Client: The target is a bacterial acyl carrier protein, with this sequence: MDKQQIFNDVVGIIKDYVKDESKLENVSMETSILDDLKVNSARLVDIIIQFEDTFDIEIDDDDADNIRSIGDAVNYIAGRVGADQGAE

The starting minibinder is: MSMMMRRQVDSISAQGARLMNAIPANNPYWLEAMRLYFRIQRIIRLNPDISQAQLDDLKDNLRRLKEVYRKSQ

Modelled complex:
Amino acid sequence: MDKQQIFNDVVGIIKDYVKDESKLENVSMETSILDDLKVNSARLVDIIIQFEDTFDIEIDDDDADNIRSIGDAVNYIAGRVGADQGAE
Amino acid sequence: MSMMMRRQVDSISAQGARLMNAIPANNPYWLEAMRLYFRIQRIIRLNPDISQAQLDDLKDNLRRLKEVYRKSQ
């Protein structure tokens, strides 16, 4: 799966949890979900659960700890989708 | 699941969210709290027709989250 496609899907999920959508105009792999997009910590957990549903993966507690930026999510998902499907 | 159990599940979820949001992300106890809150949300998500045993597990995780919150203060 293409990282650009994953990036677009990740942003689409996060969009529903961001109160000020203007913050989404300049997102990048370095954008912090909590600090830059002002998503509160309880909603971050909900976002991670939406990643599981959308990408059909299971994100355990330890891996969830490491998802802080959009790039963290994209890189994690790309690795999991590739590994689960046996992609190269 | 019964209407009473659904109300208890909703109450546990709401209480957990309030506690999780009250702990700043740079607090030493934030990760422990997040893991407890994430576990609560996963139990709810994976079990849309929750059993009494699973409800008891949610209550136990909420109790533990409250303890972590107190330590974070």
């Amino acid at each position: 799966m293409d990282k650009q496609q994953i990036f677009n899907d990740v942003v689409g999920i996060i969009k529903d949890y961001v109160k000020d959508e203007s913050k989404l105009e300049n997102v990048s792999m370095e954008t912090s979900i909590l600090d830059d997009l002002k998503v509160n910590s309880a909603r971050l957990v909900d976002i991670i659960i939406q990643f599981e549903d959308t990408f059909d993966i299971e994100i355990d507690d330890d891996d969830a700890d490491n998802i802080r930026s959009i790039g963290d999510a994209v890189n994690y998902i790309a690795g999991r989708v590739g590994a689960d499907q046996g992609a190269e | 699941m019964s209407m009473m159990m659904r109300r208890q599940v909703d109450s546990i979820s709401a209480q957990g969210a309030r506690l999780m949001n009250a702990i700043p992300a740079n607090n030493p106890y934030w990760l422990e709290a997040m893991r407890l809150y994430f576990r609560i949300q996963r139990i709810i998500r994976l079990n849309p027709d929750i059993s009494q045993a699973q409800l008891d597990d949610l209550k136990d995780n909420l109790r533990r989250l409250k303890e972590v919150y107190r330590k974070s203060q």

Consultant: All the structures and outcomes here are computed predictions rather than measurements, so real binding may differ.

Client: What happens with Trp30→Tyr and Arg45→His together in the binder?

Consultant: Predicted binding is reduced. In the starting design, Trp30 rests against the target's Leu34, Ser41 and Leu44, while Arg45 touches target Ile49 and forms salt bridges with Glu52 and Asp53. The variant has no reliable placement on the target, so its contacts are unknown, and neither swap can be blamed alone. The start remains our baseline, the design each new one is built on and compared with.

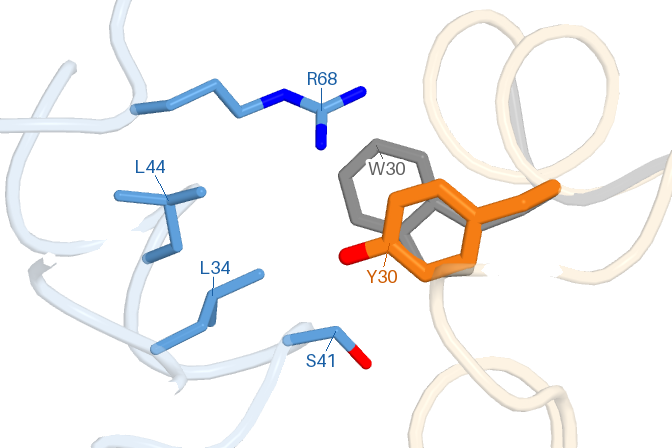
Trp30→Tyr overlaid on the earlier pose, with the old side chain gray, the new one orange, and target Leu34, Ser41, Leu44 and Arg68 blue. Dashes in these pictures mark polar contacts in a single prediction; only those that persist from model to model count as bonds in the text.

Client: What about pairing Arg45→His with Met34→Phe?

Consultant: Predicted affinity increases greatly. Met34, on the binder's second helix, touches target Val45 and Asp65; phenylalanine keeps both and adds Leu44, Ile48 and Ala64. The binder's His45 lies against target Ile49 and Asp53, without arginine's salt bridges. Better filling of a hydrophobic patch is a plausible explanation, though the effects of the swaps are not separated. Both enter the baseline.

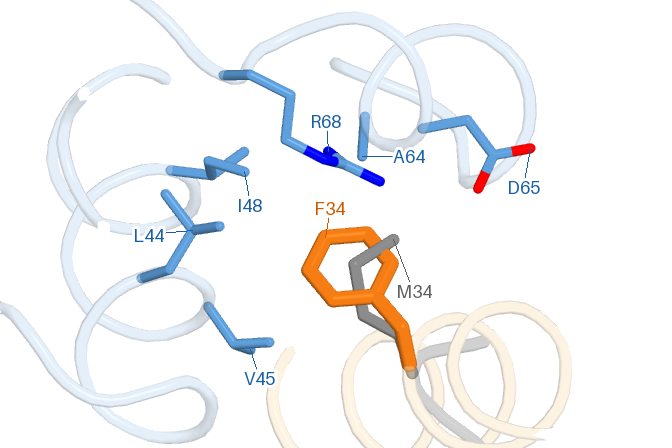
Met34→Phe among target Leu44, Val45, Ile48, Ala64 and Asp65.

Client: How does Tyr37→Arg fare?

Consultant: It is predicted to be very harmful. The binder's tyrosine covers target Ala42 and Val45. Arginine keeps Val45 and gains a salt bridge to target Asp46, but leaves Ala42. The charge pair apparently cannot replace a ring lying over small nonpolar side chains, so Tyr37 stays.

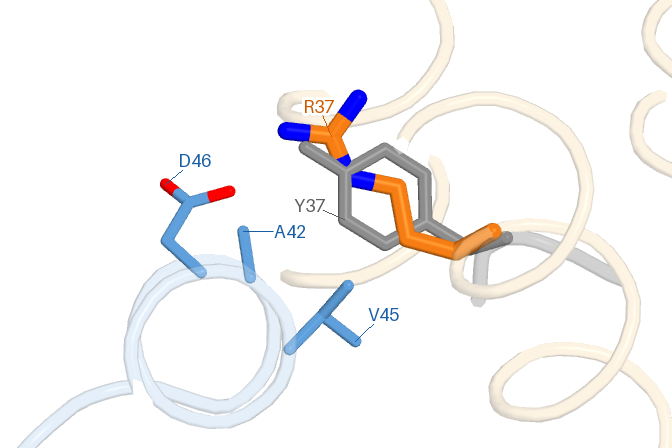
Tyr37→Arg beside target Ala42, Val45 and Asp46.

Client: And Phe34→Trp?

Consultant: Predicted affinity decreases sharply. Tryptophan still meets target Leu44, Val45 and Ile48, but trades Ala64 and Asp65 for Ser41. The binder's Phe38 also loses target Ile49. This suggests that the larger ring fits awkwardly and disturbs its neighbor a helical turn away. The baseline keeps Phe34.

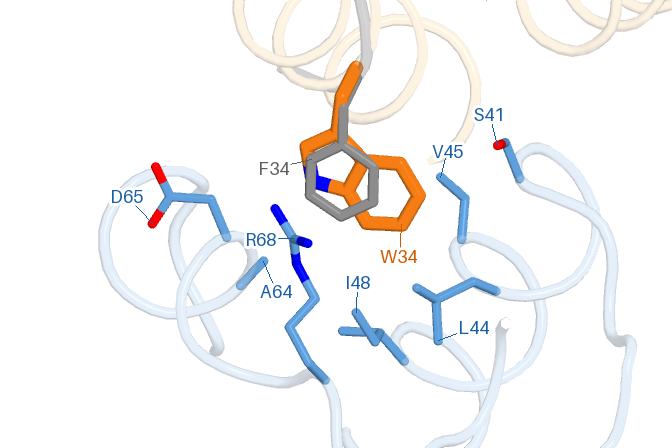
Phe34→Trp with target Ser41, Leu44, Val45, Ile48, Ala64 and Asp65.

Client: What does Phe38→Gly do?

Consultant: It greatly reduces predicted binding. The binder's Phe38 spans target Val45, Ile48, Ile49, Ile59, Asp60, Asp61 and Ala64. With glycine, no dependable bound arrangement emerges. Removing the ring probably leaves a gap in the middle of the interface, and glycine may also loosen the helix. The swap is dropped.

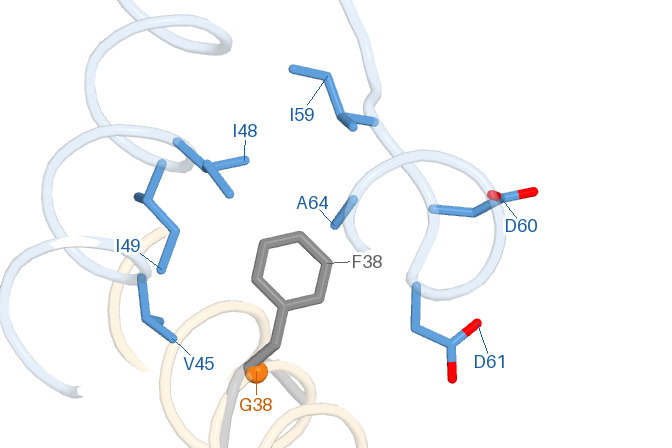
Phe38→Gly superimposed on the earlier pose, near target Val45, Ile48, Ile49, Ile59 and Ala64.

Client: And Phe38→Val at the same position?

Consultant: That is predicted to be harmful. Of the target residues the ring touches, valine reaches only Val45. It is hydrophobic, but seems too short to cover this patch, so Phe38 remains.

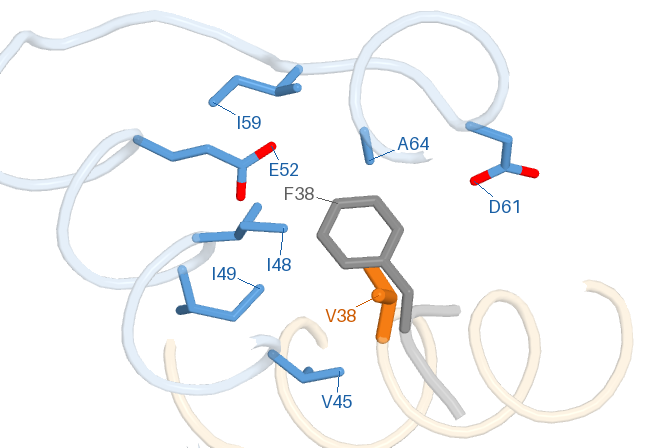
Phe38→Val facing target Val45, Ile48, Ile49 and Ala64.

Client: Suppose a design combines Asn21→His and Arg35→Pro.

Consultant: Predicted binding is much reduced. Asn21, on the binder's first helix, touches target Asn40 and hydrogen-bonds to the backbone of Ser41 and Ala42. The binder's Arg35 lies against target Asp61 and forms a salt bridge with Asp65. The variant's position is too uncertain to assign contacts. Histidine may not fit the hydrogen-bond geometry, and proline may distort the second helix, but their shares are unknown. Neither is kept.

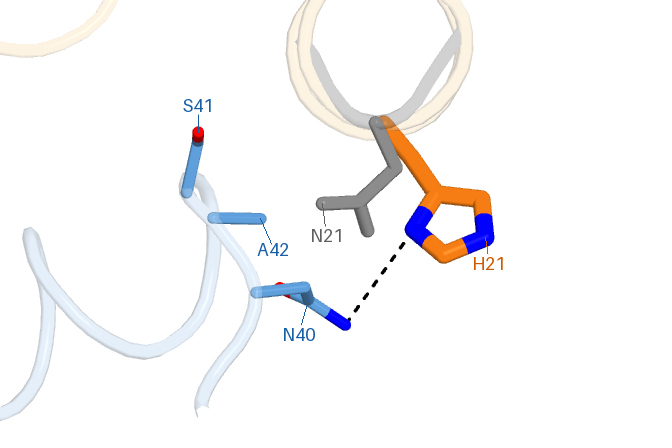
Asn21→His next to target Asn40, Ser41 and Ala42.

Client: What comes of Gln41→Arg?

Consultant: This swap is predicted to be helpful. The binder's glutamine touches target Val45, and arginine preserves that contact while adding a salt bridge to Asp46. Arginine at binder position 37 reaches the same aspartate, but here the bridge comes without sacrificing the tyrosine, which likely explains the difference. Arg41 joins the baseline.

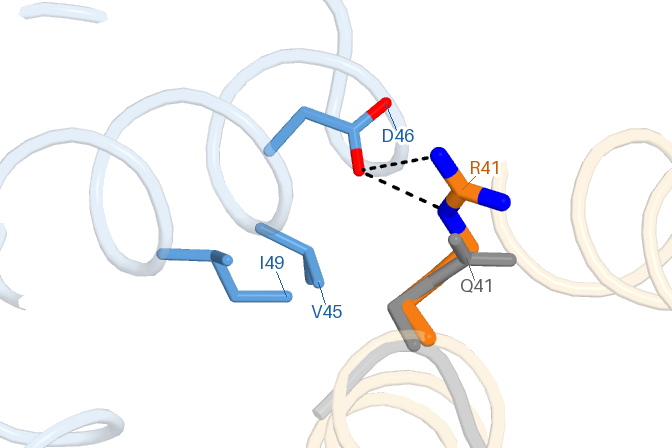
Gln41→Arg alongside target Val45, Asp46 and Ile49.

Client: How about Phe38→Trp with Arg42→Met?

Consultant: There is a large decrease in predicted affinity. In the baseline, Phe38 sits on the target's hydrophobic patch around Ile48, and Arg42 forms salt bridges with target Glu52 and Glu58. The new design cannot be placed with confidence. Tryptophan could crowd the patch, and methionine has no charge to offer the glutamates; either or both may matter. The baseline stands.

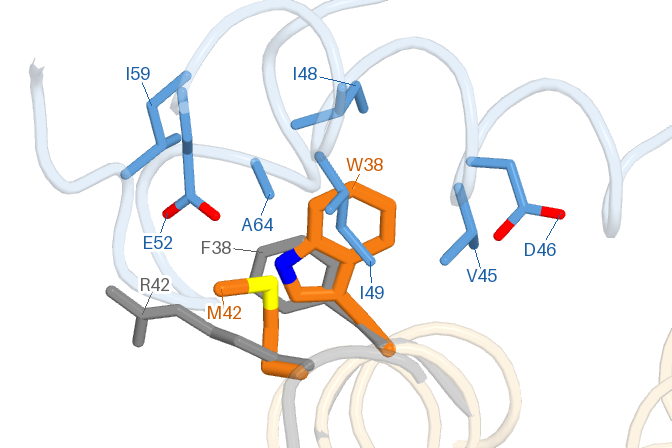
Phe38→Trp and Arg42→Met laid over the earlier pose, with target Val45, Ile48, Ile49, Glu52 and Ile59.

Client: What is the effect of Arg39→His?

Consultant: Predicted binding is essentially unchanged. Arginine's salt bridge to target Asp61 disappears, and histidine finds no lasting partner. The binder's Arg42 also loses its bridge to target Glu58. These pairs seem to contribute little, perhaps because water competes for the charges. With nothing gained, the baseline retains Arg39.

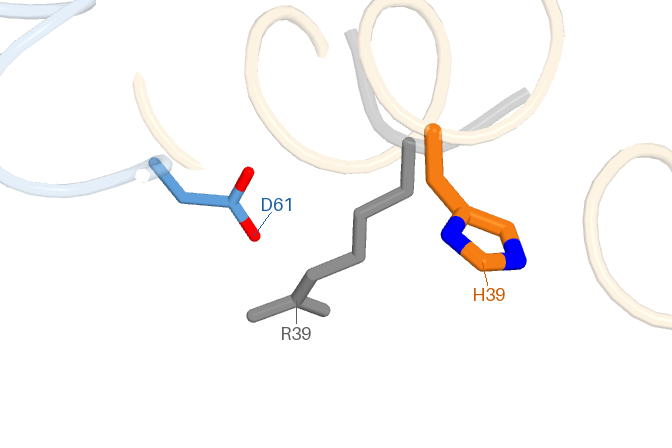
Arg39→His opposite target Asp61.

Client: And His45→Asp?

Consultant: Predicted affinity decreases steeply. The binder's histidine lies against target Ile49 and Asp53, whereas the aspartate design has no well-defined bound position. A negative charge near target Asp53 and Glu52 is probably repelled, a problem that neither histidine nor arginine has. His45 stays.

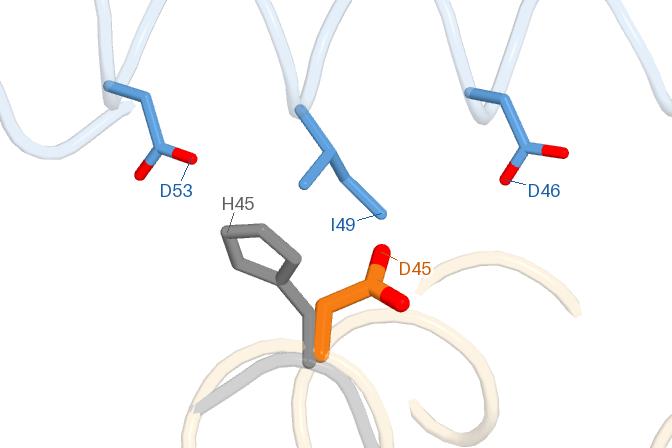
His45→Asp set onto the earlier pose, beside target Asp46, Ile49 and Asp53.

Client: What happens with Leu31→Gly?

Consultant: Predicted binding is improved. The binder's leucine rests on target Asp65, which glycine only grazes, and the binder's Arg35 now settles against that aspartate. Removing a greasy side chain beside an acid may make room for a better-suited partner, although the contacts only suggest this. Gly31 is carried into the baseline.

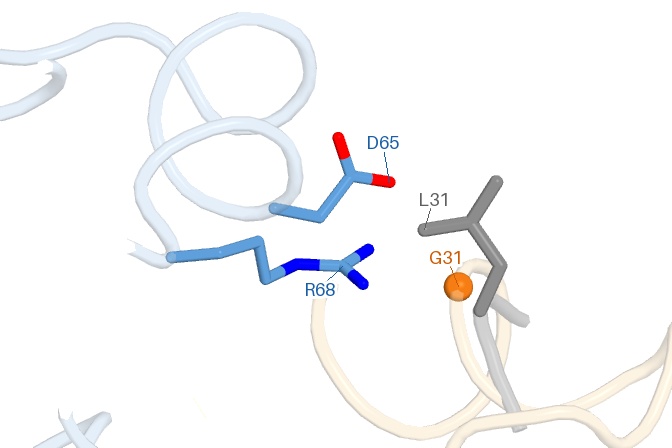
Leu31→Gly near target Asp65 and Arg68.

Client: How do Trp30→Arg and Arg41→Glu do together?

Consultant: The pair is predicted to be highly harmful. The baseline's Trp30 touches target Leu34, Ser41 and Arg68, with a hydrogen bond to the serine, and its Arg41 pairs with target Asp46. The variant yields no trustworthy complex. Each swap could bring like charges together, arginine near target Arg68 and glutamate near Asp46, so the cause is unresolved. Both are discarded.

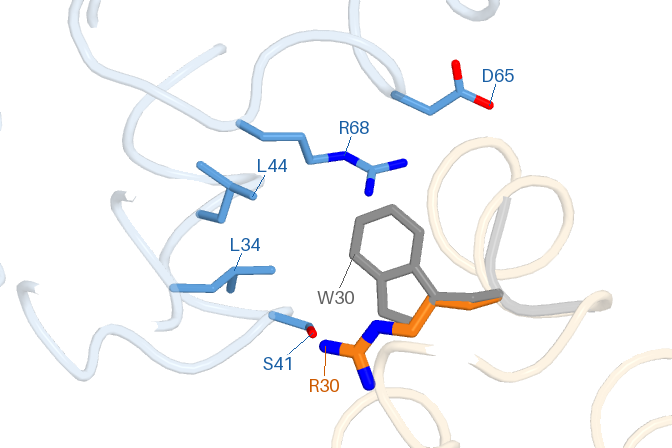
Trp30→Arg overlaid on the earlier pose, among target Leu34, Ser41, Leu44 and Arg68.

Client: What about Phe34→Leu in the binder?

Consultant: It is predicted to be harmless. Leucine holds on to target Val45, Ala64 and Asp65 but gives up Leu44 and Ile48, and the binder's Arg35 loses its close fit against Asp65. An aromatic ring thus appears optional here, though the contacts do not explain why these losses cost so little. Phe34 stays in the baseline.

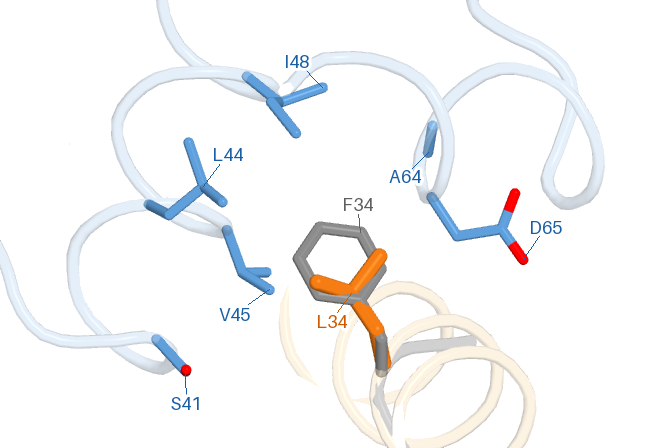
Phe34→Leu against target Leu44, Val45, Ile48, Ala64 and Asp65.

Client: And a design with Ala17→Pro and Phe38→Leu?

Consultant: Predicted affinity stays about the same. Position 17, on the binder's first helix, only brushes target Ala42 with either residue. Leucine keeps target Val45 and Ile49 but loses Ile48, Asp61 and Ala64. Elsewhere in the binder, Arg42 gains contact with target Ile49, Phe34 loses target Ile48, and Arg35 no longer nestles against target Asp65. Leucine may have just enough reach where valine does not, but the accompanying proline clouds the comparison. Neither swap is adopted.

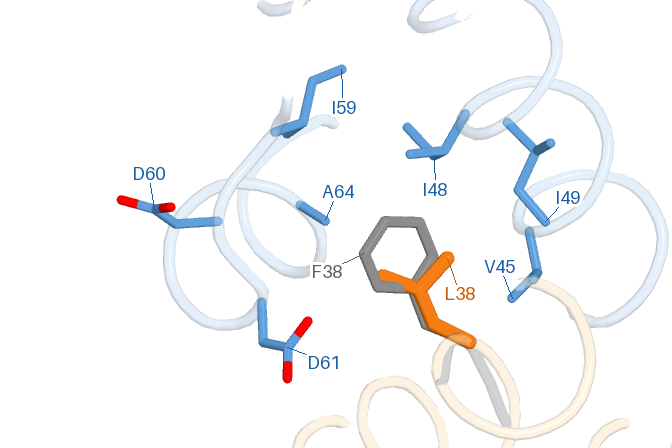
Phe38→Leu with target Val45, Ile48, Ile49, Asp61 and Ala64.

Client: What do Arg35→Tyr and His45→Trp give?

Consultant: Predicted binding is strongly reduced. The baseline's Arg35 touches target Asp61 and bridges to Asp65, while its His45 rests on target Ile49. No convincing placement is found for the variant. Losing the charge pair, adding bulk, or both could be responsible, and the baseline is left as it is.

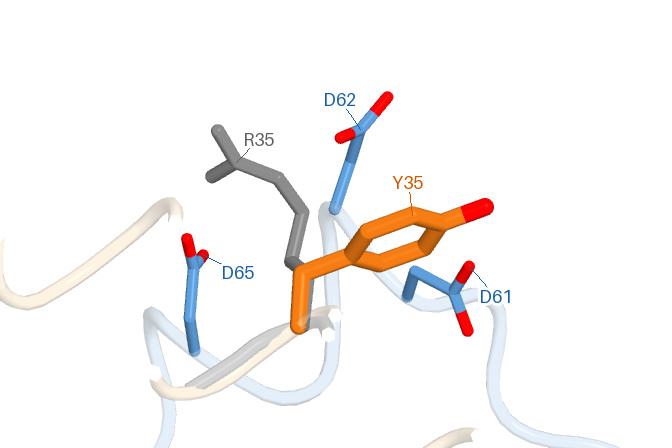
Arg35→Tyr superimposed on the earlier pose, facing target Asp61, Asp62 and Asp65.

Client: Which design is best overall?

Consultant: The one carrying Leu31→Gly, Met34→Phe, Gln41→Arg and Arg45→His. Its predicted binding is greatly improved over the start, and its interface is modelled with confidence. Its sequence is: MSMMMRRQVDSISAQGARLMNAIPANNPYWGEAFRLYFRIRRIIHLNPDISQAQLDDLKDNLRRLKEVYRKSQ

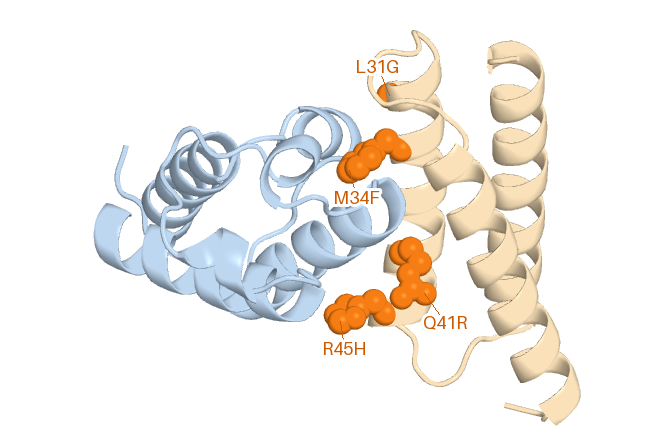
The whole final complex, with the target pale blue, the binder pale orange, and the side chains that differ from the start as orange spheres.

Client: So what does this target want from a binder?

Consultant: The predictions favor a helix that lays well-sized hydrophobic side chains over target Leu44, Val45, Ile48, Ile49 and Ala64. Phenylalanine suits binder positions 34 and 38, with leucine tolerated at 34 and, at least alongside Pro17, at 38. Tyrosine at 37 extends that cover to target Ala42.

Around this core, they favor arginine facing the target's acids, most clearly at binder position 41, opposite Asp46. The best design also uses Arg35 and Arg42 to pair with target Asp65 and Glu52, Asn21 for backbone hydrogen bonds, and Trp30 against target Leu34 and Ser41, although no single swap isolates their value. In the binder, glycine is preferred to leucine at 31, histidine serves at 45, and the charge at 39 appears dispensable.

The predictions disfavor tryptophan at binder position 34, glycine or valine at 38, arginine at 37 and aspartate at 45. Paired swaps also cast suspicion on proline at 35 and glutamate at 41. Overall, they reward added salt bridges when the hydrophobic cover stays intact.